The target is Sm protein B.

Target sequence: MVLPLDVLDDNLESRMRLILKDGRRLRGEFIGYDQYMNVVLEDTEEETDESTRRLGTVVLRGNNVVSMVLDE

Starting nanobody, numbered sequentially along the chain like the target: QVQLQESGGGLVQAGGSLRLSCAASGRTDSLLAMGWFRQAPGKEREFVAAVRWIGGRTYYADSVKGRFTISRDNAKNTVFLQMNSLKPEDTAVYYCAGSTGVYGLGEESLYDYWGKGTQVTVSS

Folding the sequences together gives this model.
């Protein structure tokens, strides 16, 4: 059985895409997590249909995330 | 919340070995990493080694790589630091530290819990 934290740990240092509850789409390098599935991204970009906005290092509360897509 | 207790320190001749242990008790279900730091007299506390609780990946300071090994007990919230080929410059108080996240494990400010330390003295 694969637990959610196992999946996160296995994918540290990989690119991750996030869809947030407020509809924002983010992508960045996944560099950290905690037991509540809060995550830390580096080189993070916010994407809209028209543009990309650079955010740098972002700490995201797990409860604000709808989905996490782990890039390889 | 979480209490950390180091043991295994002592006096050893250069070239010798010691094994440190750190037992975690209390609300240990929140720990995701544990590590070791050390502080020599008159110096800043420095990172030695860490292990991620999930997946078990280990991290080492360059100064100890190849000589020290961090490990954990699968059945307990205990980590060990096996120190081989000890040198006088390894003399320090060694501190166990615990983190509730996996981020920046070489940075002492990101560890939430600390033990009281155990003295390691390496004689020449």
């Amino acid at each position: 059985m694969v637990l959610p934290l196992d999946v996160l740990d296995d994918n540290l240092e990989s690119r991750m895409r996030l869809i947030l509850k407020d509809g924002r789409r983010l992508r960045g390098e996944f560099i950290g997590y905690d037991q509540y599935m809060n995550v830390v991204l580096e080189d993070t970009e916010e994407e809209t249909d028209e543009s990309t906005r650079r955010l740098g290092t972002v700490v995201l509360r797990g409860n604000n995330v709808v989905s996490m897509v782990l890039d390889e | 919340q979480v209490q950390l207790q180091e043991s295994g320190g002592g006096l050893v001749q250069a070239g010798g070995s010691l094994r440190l242990s750190c037992a975690a008790s209390g609300r240990t279900d929140s720990l995701l990493a544990m590590g070791w730091f050390r502080q020599a007299p008159g110096k800043e506390r420095e990172f030695v080694a860490a292990v991620r609780w999930i997946g078990g990946r280990t991290y080492y300071a360059d100064s100890v790589k190849g000589r020290f090994t961090i490990s954990r007990d699968n059945a307990k919230n205990t980590v060990f630091l096996q120190m081989n080929s000890l040198k006088p410059e390894d003399t320090a108080v060694y501190y166990c530290a615990g983190s509730t996240g996996v981020y920046g494990l070489g940075e002492e400010s990101l560890y939430d819990y600390w033990g009281k330390g155990t003295q390691v003295t390496v004689s020449s």

All structures and outcomes below were computed by a structure prediction model, and none was tested experimentally.

The first step combined S30→T and L32→Y in the nanobody's CDR1 with Y103→L in CDR3, and the result was predicted to bind more weakly than the starting sequence. Originally, S30 had grazed target Q35, L32 had rested against target Y33, D34 and Q35, and Y103 had covered the target's strand residues I31 and V40. The variant could not be placed reliably, so no single change could be blamed. The starting design remained the parent sequence, the best so far and the basis for the next step.

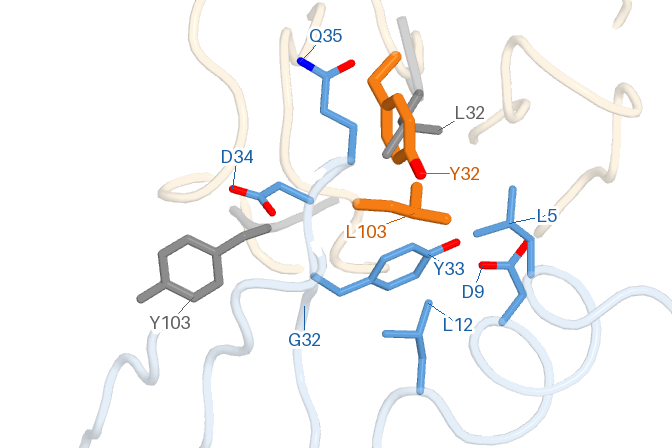
L32→Y and Y103→L near target G32, Y33, D34 and Q35, with old side chains gray, new ones orange and target residues blue. In every panel, a dashed line is a polar contact in that particular model; the text follows the consensus of the predictions, so the two can differ.

Step 2, V102→L in CDR3, gave a poorer predicted binder and was dropped. The valine had packed against target Y33 and formed a backbone-to-backbone hydrogen bond with it. With leucine, the model found no convincing arrangement, suggesting that a longer side chain fitted badly where the two backbones met.

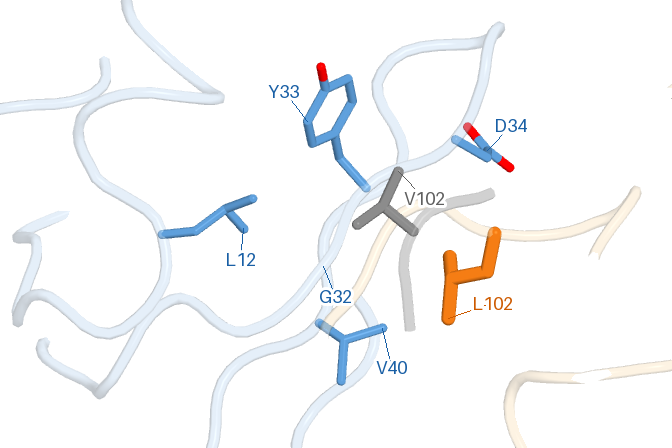
V102→L near target L12, Y33 and D34.

In step 3, I54→L in CDR2 left predicted affinity about the same. Isoleucine had lain against L5, D6 and D9 on the target's helix. Leucine, equally large and hydrophobic, kept L5 and D9 but lost D6, while binder R52 added packing against D9. The parent sequence stood.

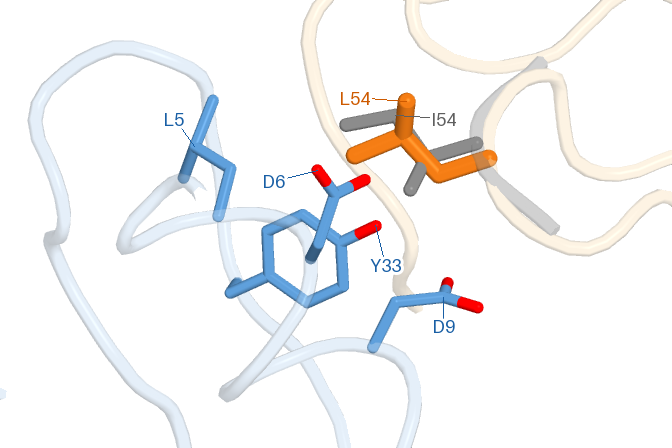
I54→L beside target L5, D6 and D9.

Step 4 brought I54→L together with G55→S in CDR2 and G101→S in CDR3, and this design was predicted to bind more tightly. L54 again touched target L5 and D9. Where G55 had only brushed target D9, serine hydrogen-bonded to it, a natural pairing of hydroxyl and carboxylate. G101 had hardly reached target Y33 and D34, whereas S101 packed against D34. Since I54→L alone had been neutral, one or both serines probably supplied the gain. All three changes entered the parent sequence.

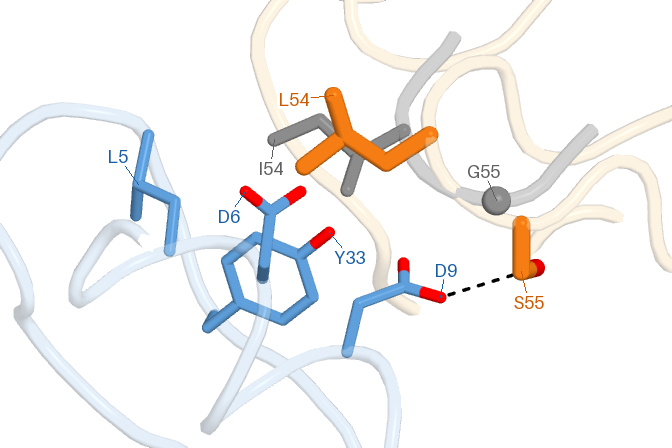
I54→L and G55→S beside target L5, D6 and D9.

Y59→H in CDR2, step 5, made no appreciable difference to predicted binding and was not kept. Tyrosine had only skimmed target E13 and histidine made no lasting contact, so little was at stake.

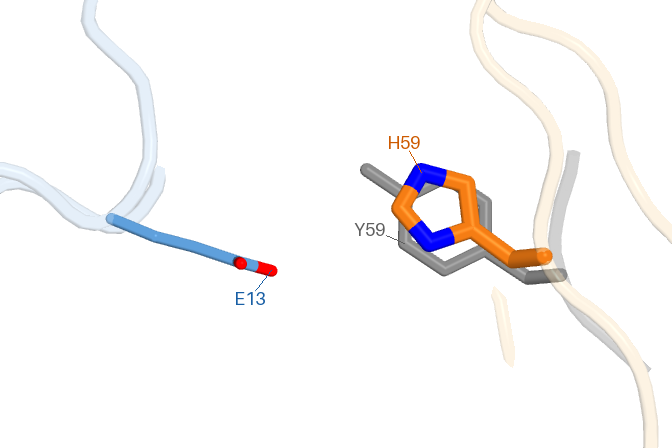
Y59→H near target E13.

Step 6 paired S30→K in CDR1 with V102→A and was expected to reduce affinity sharply. No dependable complex emerged, and both changes were discarded. S30 had been marginal, near target Q35, so removing the valine's bulk against target Y33 was the likelier cause, although the lysine could not be excluded.

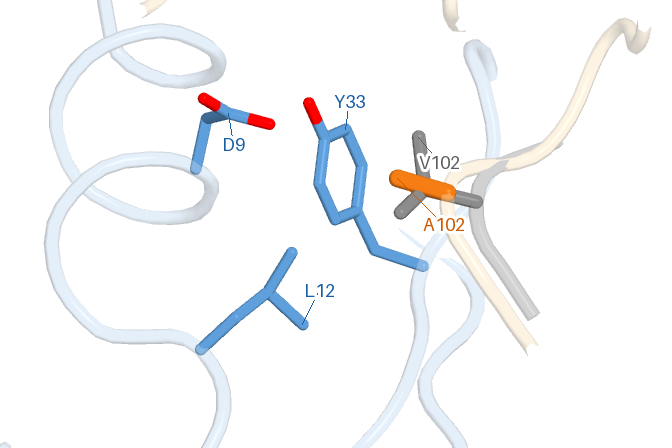
V102→A near target D9, L12 and Y33.

Step 7, V102→Y, produced a much poorer predicted binder and was also set aside. Again the nanobody had no reliable placement. An aromatic ring probably needed more room than was available while the backbone stayed hydrogen-bonded to target Y33.

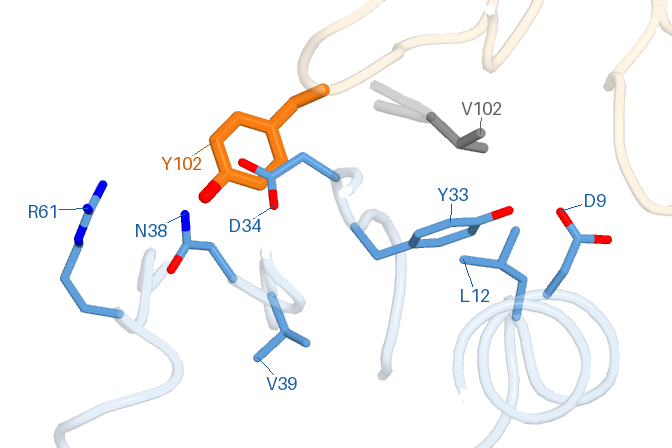
V102→Y, laid onto the earlier design's pose, near target L12, Y33, N38 and V39.

With S101→W in step 8, the nanobody was predicted to bind far more tightly. Serine had packed only against target D34, but tryptophan spread across target G32, Y33, D34, N38 and V40. Its broad, flat ring plausibly suited this strand surface, where the target's glycine left room and the valine offered a hydrophobic partner. W101 joined the parent sequence.

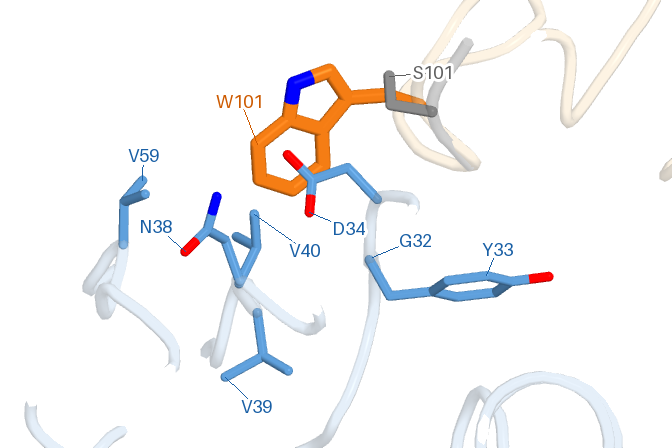
S101→W against target G32, Y33, D34, N38 and V40.

Step 9 made R27→N in CDR1 and V102→I, which together were expected to reduce affinity and were rejected. Neither residue at 27 engaged the target consistently. Isoleucine preserved the valine's backbone bond to target Y33 and its packing, which by now included target L12. However, binder L32 lost target Q35, and binder Y103 lost target G32. The extra carbon may have nudged the nanobody out of position, though this change was not tested alone.

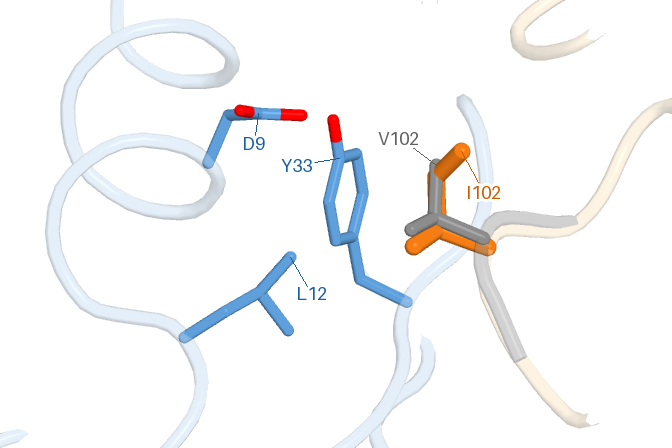
V102→I near target D9, L12 and Y33.

Three CDR1 changes, R27→I, D29→I and S30→T, left predicted binding essentially level in step 10. Position 27 stayed out of contact, and I29 lost the aspartate's faint touch on target Q35. T30 packed against that loop residue and hydrogen-bonded to it, but the new bond brought no net benefit, and the parent sequence was retained.

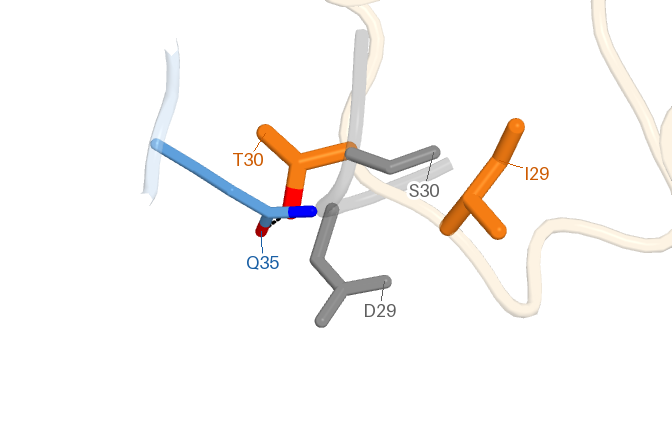
S30→T and D29→I near target Q35.

Step 11, R57→K in CDR2, was predicted to bind about as well as the parent sequence and was not adopted. Neither positively charged side chain held a contact with the target.

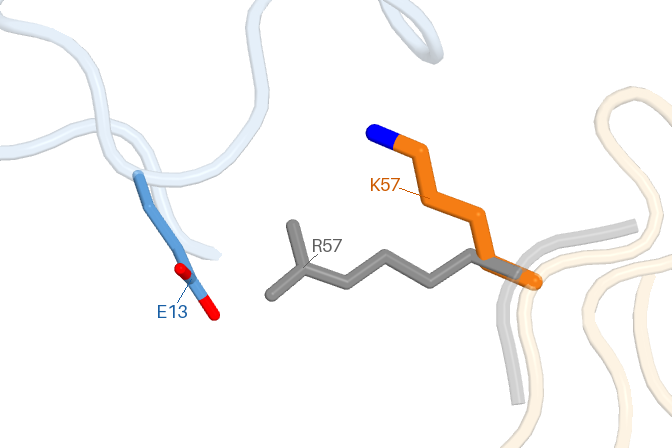
R57→K near target E13.

R57→W in step 12 was likewise neutral for predicted affinity and was left behind. Tryptophan found no stable partner either, so the large ring that had helped at binder position 101 added nothing here.

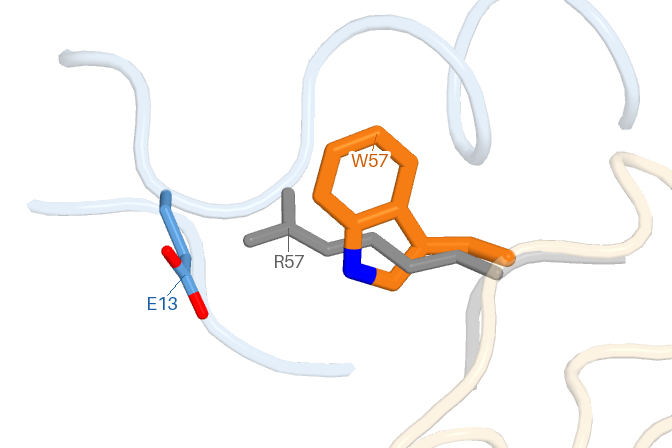
R57→W near target E13.

Step 13 combined S30→T, L32→F and L54→R, giving a far poorer predicted binder that was discarded. T30, like the serine, only grazed target Q35. F32 kept target Y33 and Q35 but exchanged D34 for L5. R54 retained packing on target L5 and D9 and added a salt bridge to D6. These contacts did not explain the loss, though crowding by the larger side chains at 32 and 54 was a possibility.

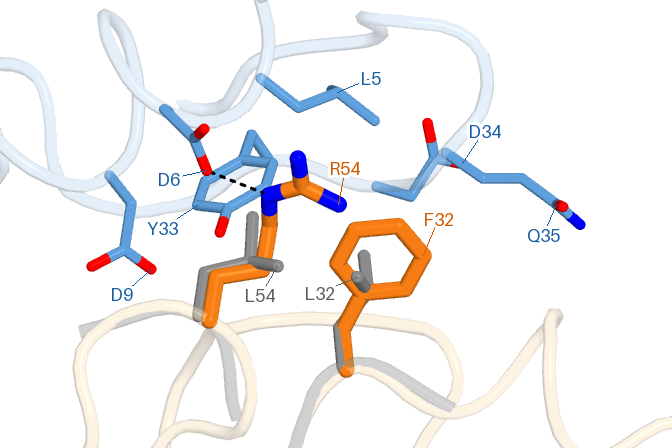
L54→R and L32→F near target L5, D6, D9, Y33 and Q35.

After L54→N in step 14, the nanobody was predicted to bind more weakly, so leucine stayed. Packing against target L5 and D9 gave way to glancing contacts with L5, D6, D9 and Y33, and binder V102 lost target L12. A polar amide was probably a poor substitute for a hydrophobic side chain on this face of the helix.

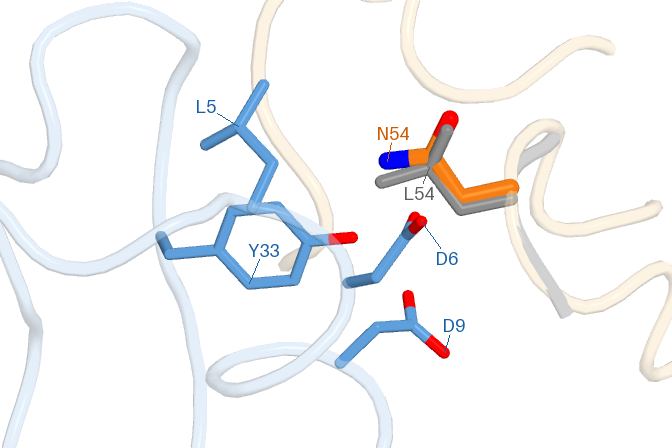
L54→N near target L5, D6, D9 and Y33.

Step 15 introduced L32→E, R52→A and Y103→F, one in each CDR, and was expected to reduce affinity greatly. The complex could not be modelled with confidence. In the parent sequence, R52 had formed a salt bridge with target D9, hydrogen-bonded to its backbone and packed against target L12, none of which alanine's methyl group could readily replace. Glutamate at 32 risked repulsion from target D34. Both seemed more disruptive than removing a hydroxyl from Y103, which lay over target I31, G32 and V40, but the effects were inseparable. None was kept.

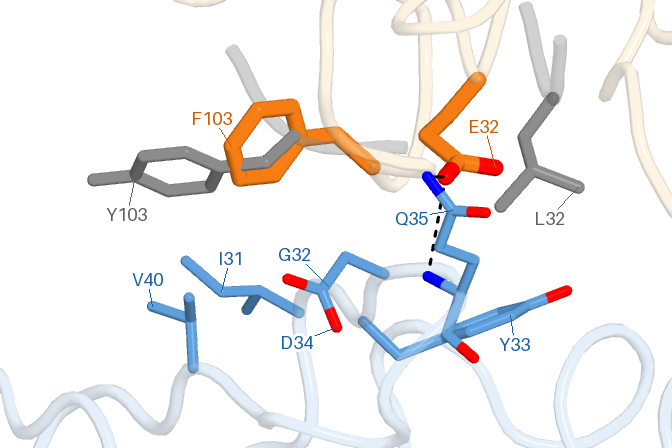
L32→E and Y103→F near target I31, Y33, D34, Q35 and V40.

S55→R with Y103→H, in step 16, was predicted to bind much more weakly and was dropped. Arginine traded the serine's hydrogen bond to target D9 for packing on D6 and D9 and a salt bridge to D10, while binder L54 picked up target Y33. Histidine kept target I31 and V40 but lost G32. The missing hydrogen bond, or a more polar ring over hydrophobic residues, may have outweighed the new charge pair.

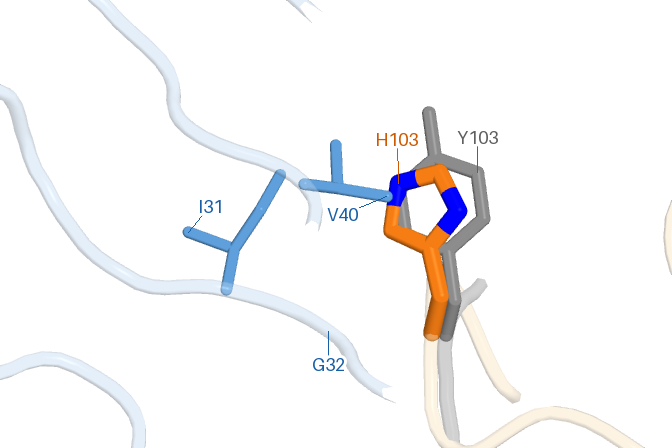
Y103→H beside target I31, G32 and V40.

Step 17 made Y103→L and G104→K in CDR3, a pair expected to enhance affinity. Leucine covered target I31, G32 and V40 as tyrosine had, showing that this contact needed no aromatic ring. Glycine had made no persistent contact, whereas lysine reached the target's strand residue E42 and formed a salt bridge. That bridge was a plausible source of the gain, although neither change was tested alone. Both passed into the parent sequence.

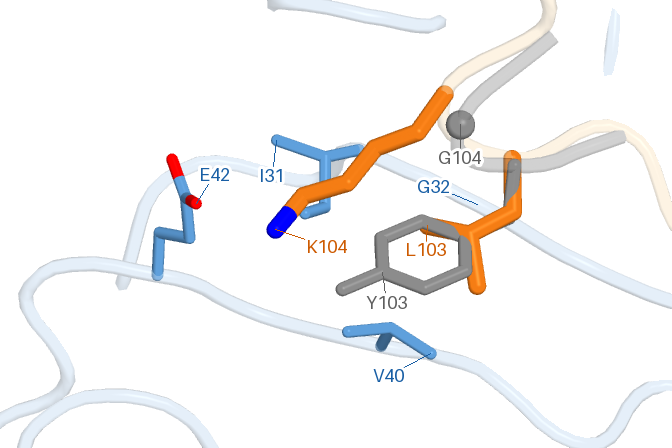
Y103→L and G104→K beside target I31, G32, V40 and E42.

In step 18, S55→K, R57→N and K104→N yielded a poorer predicted binder and were rejected. Like arginine earlier, K55 packed against target D6 and D9 and paired with D10, at the expense of the hydrogen bond to D9. N57 just brushed target D9, and N104 gave up the salt bridge to target E42. Either lost interaction could have mattered.

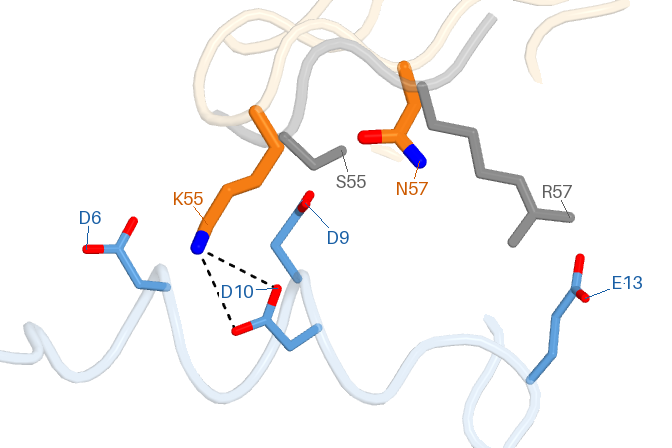
S55→K and R57→N near target D6, D9, D10 and E13.

Step 19, W101→G with E107→L in CDR3, was predicted to bind far more weakly and was not kept. Position 107 had no regular target contact before or after. Glycine reduced the tryptophan's broad footprint to slight touches on target Y33 and D34, and added packing between binder R52 and target D9 did not compensate. Together with step 8, this pointed to the tryptophan as a major contributor.

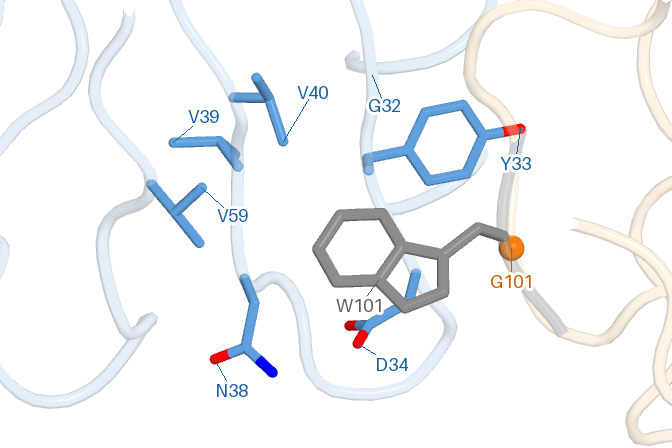
W101→G near target G32, Y33, D34, N38 and V40.

The best design overall came from step 17 and carried I54→L, G55→S, G101→W, Y103→L and G104→K. It was predicted to bind far more tightly than the starting nanobody, with moderate confidence in the modelled interface.

Final sequence: QVQLQESGGGLVQAGGSLRLSCAASGRTDSLLAMGWFRQAPGKEREFVAAVRWLSGRTYYADSVKGRFTISRDNAKNTVFLQMNSLKPEDTAVYYCAGSTWVLKLGEESLYDYWGKGTQVTVSS

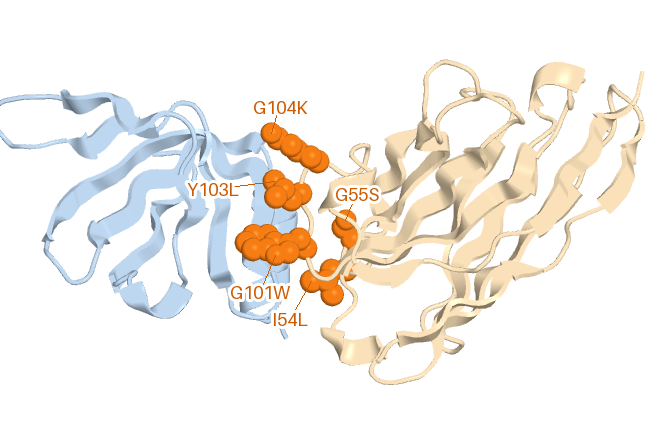
The final complex, with the target pale blue, the binder pale orange and side chains that differ from the start as orange spheres.

Against the target's strands, the predictions favored a large aromatic ring at binder position 101, covering target G32 to D34, N38 and V40. They favored valine at 102, fitted against target L12 and Y33 and backbone-bonded to Y33. Beside these came a hydrophobic residue at binder 103 over target I31 and V40, together with lysine at 104 facing target E42. Binder L32 stayed against target Y33 to Q35, although its replacements were only tested in combinations. On the target's helix, the preferred set was leucine or isoleucine at binder 54 against target L5, with binder R52 and a small hydroxyl-bearing residue at 55 engaging target D9.

The predictions argued against resizing binder V102, stripping the ring from 101 or making 54 polar. Designs with long, positively charged residues at binder 54 or 55 were also poorer predicted binders despite new salt bridges, though other changes always accompanied them. The changes tried at binder 27, 29, 30, 57 and 59, on or beyond the rim of the interface, offered no evident predicted gain.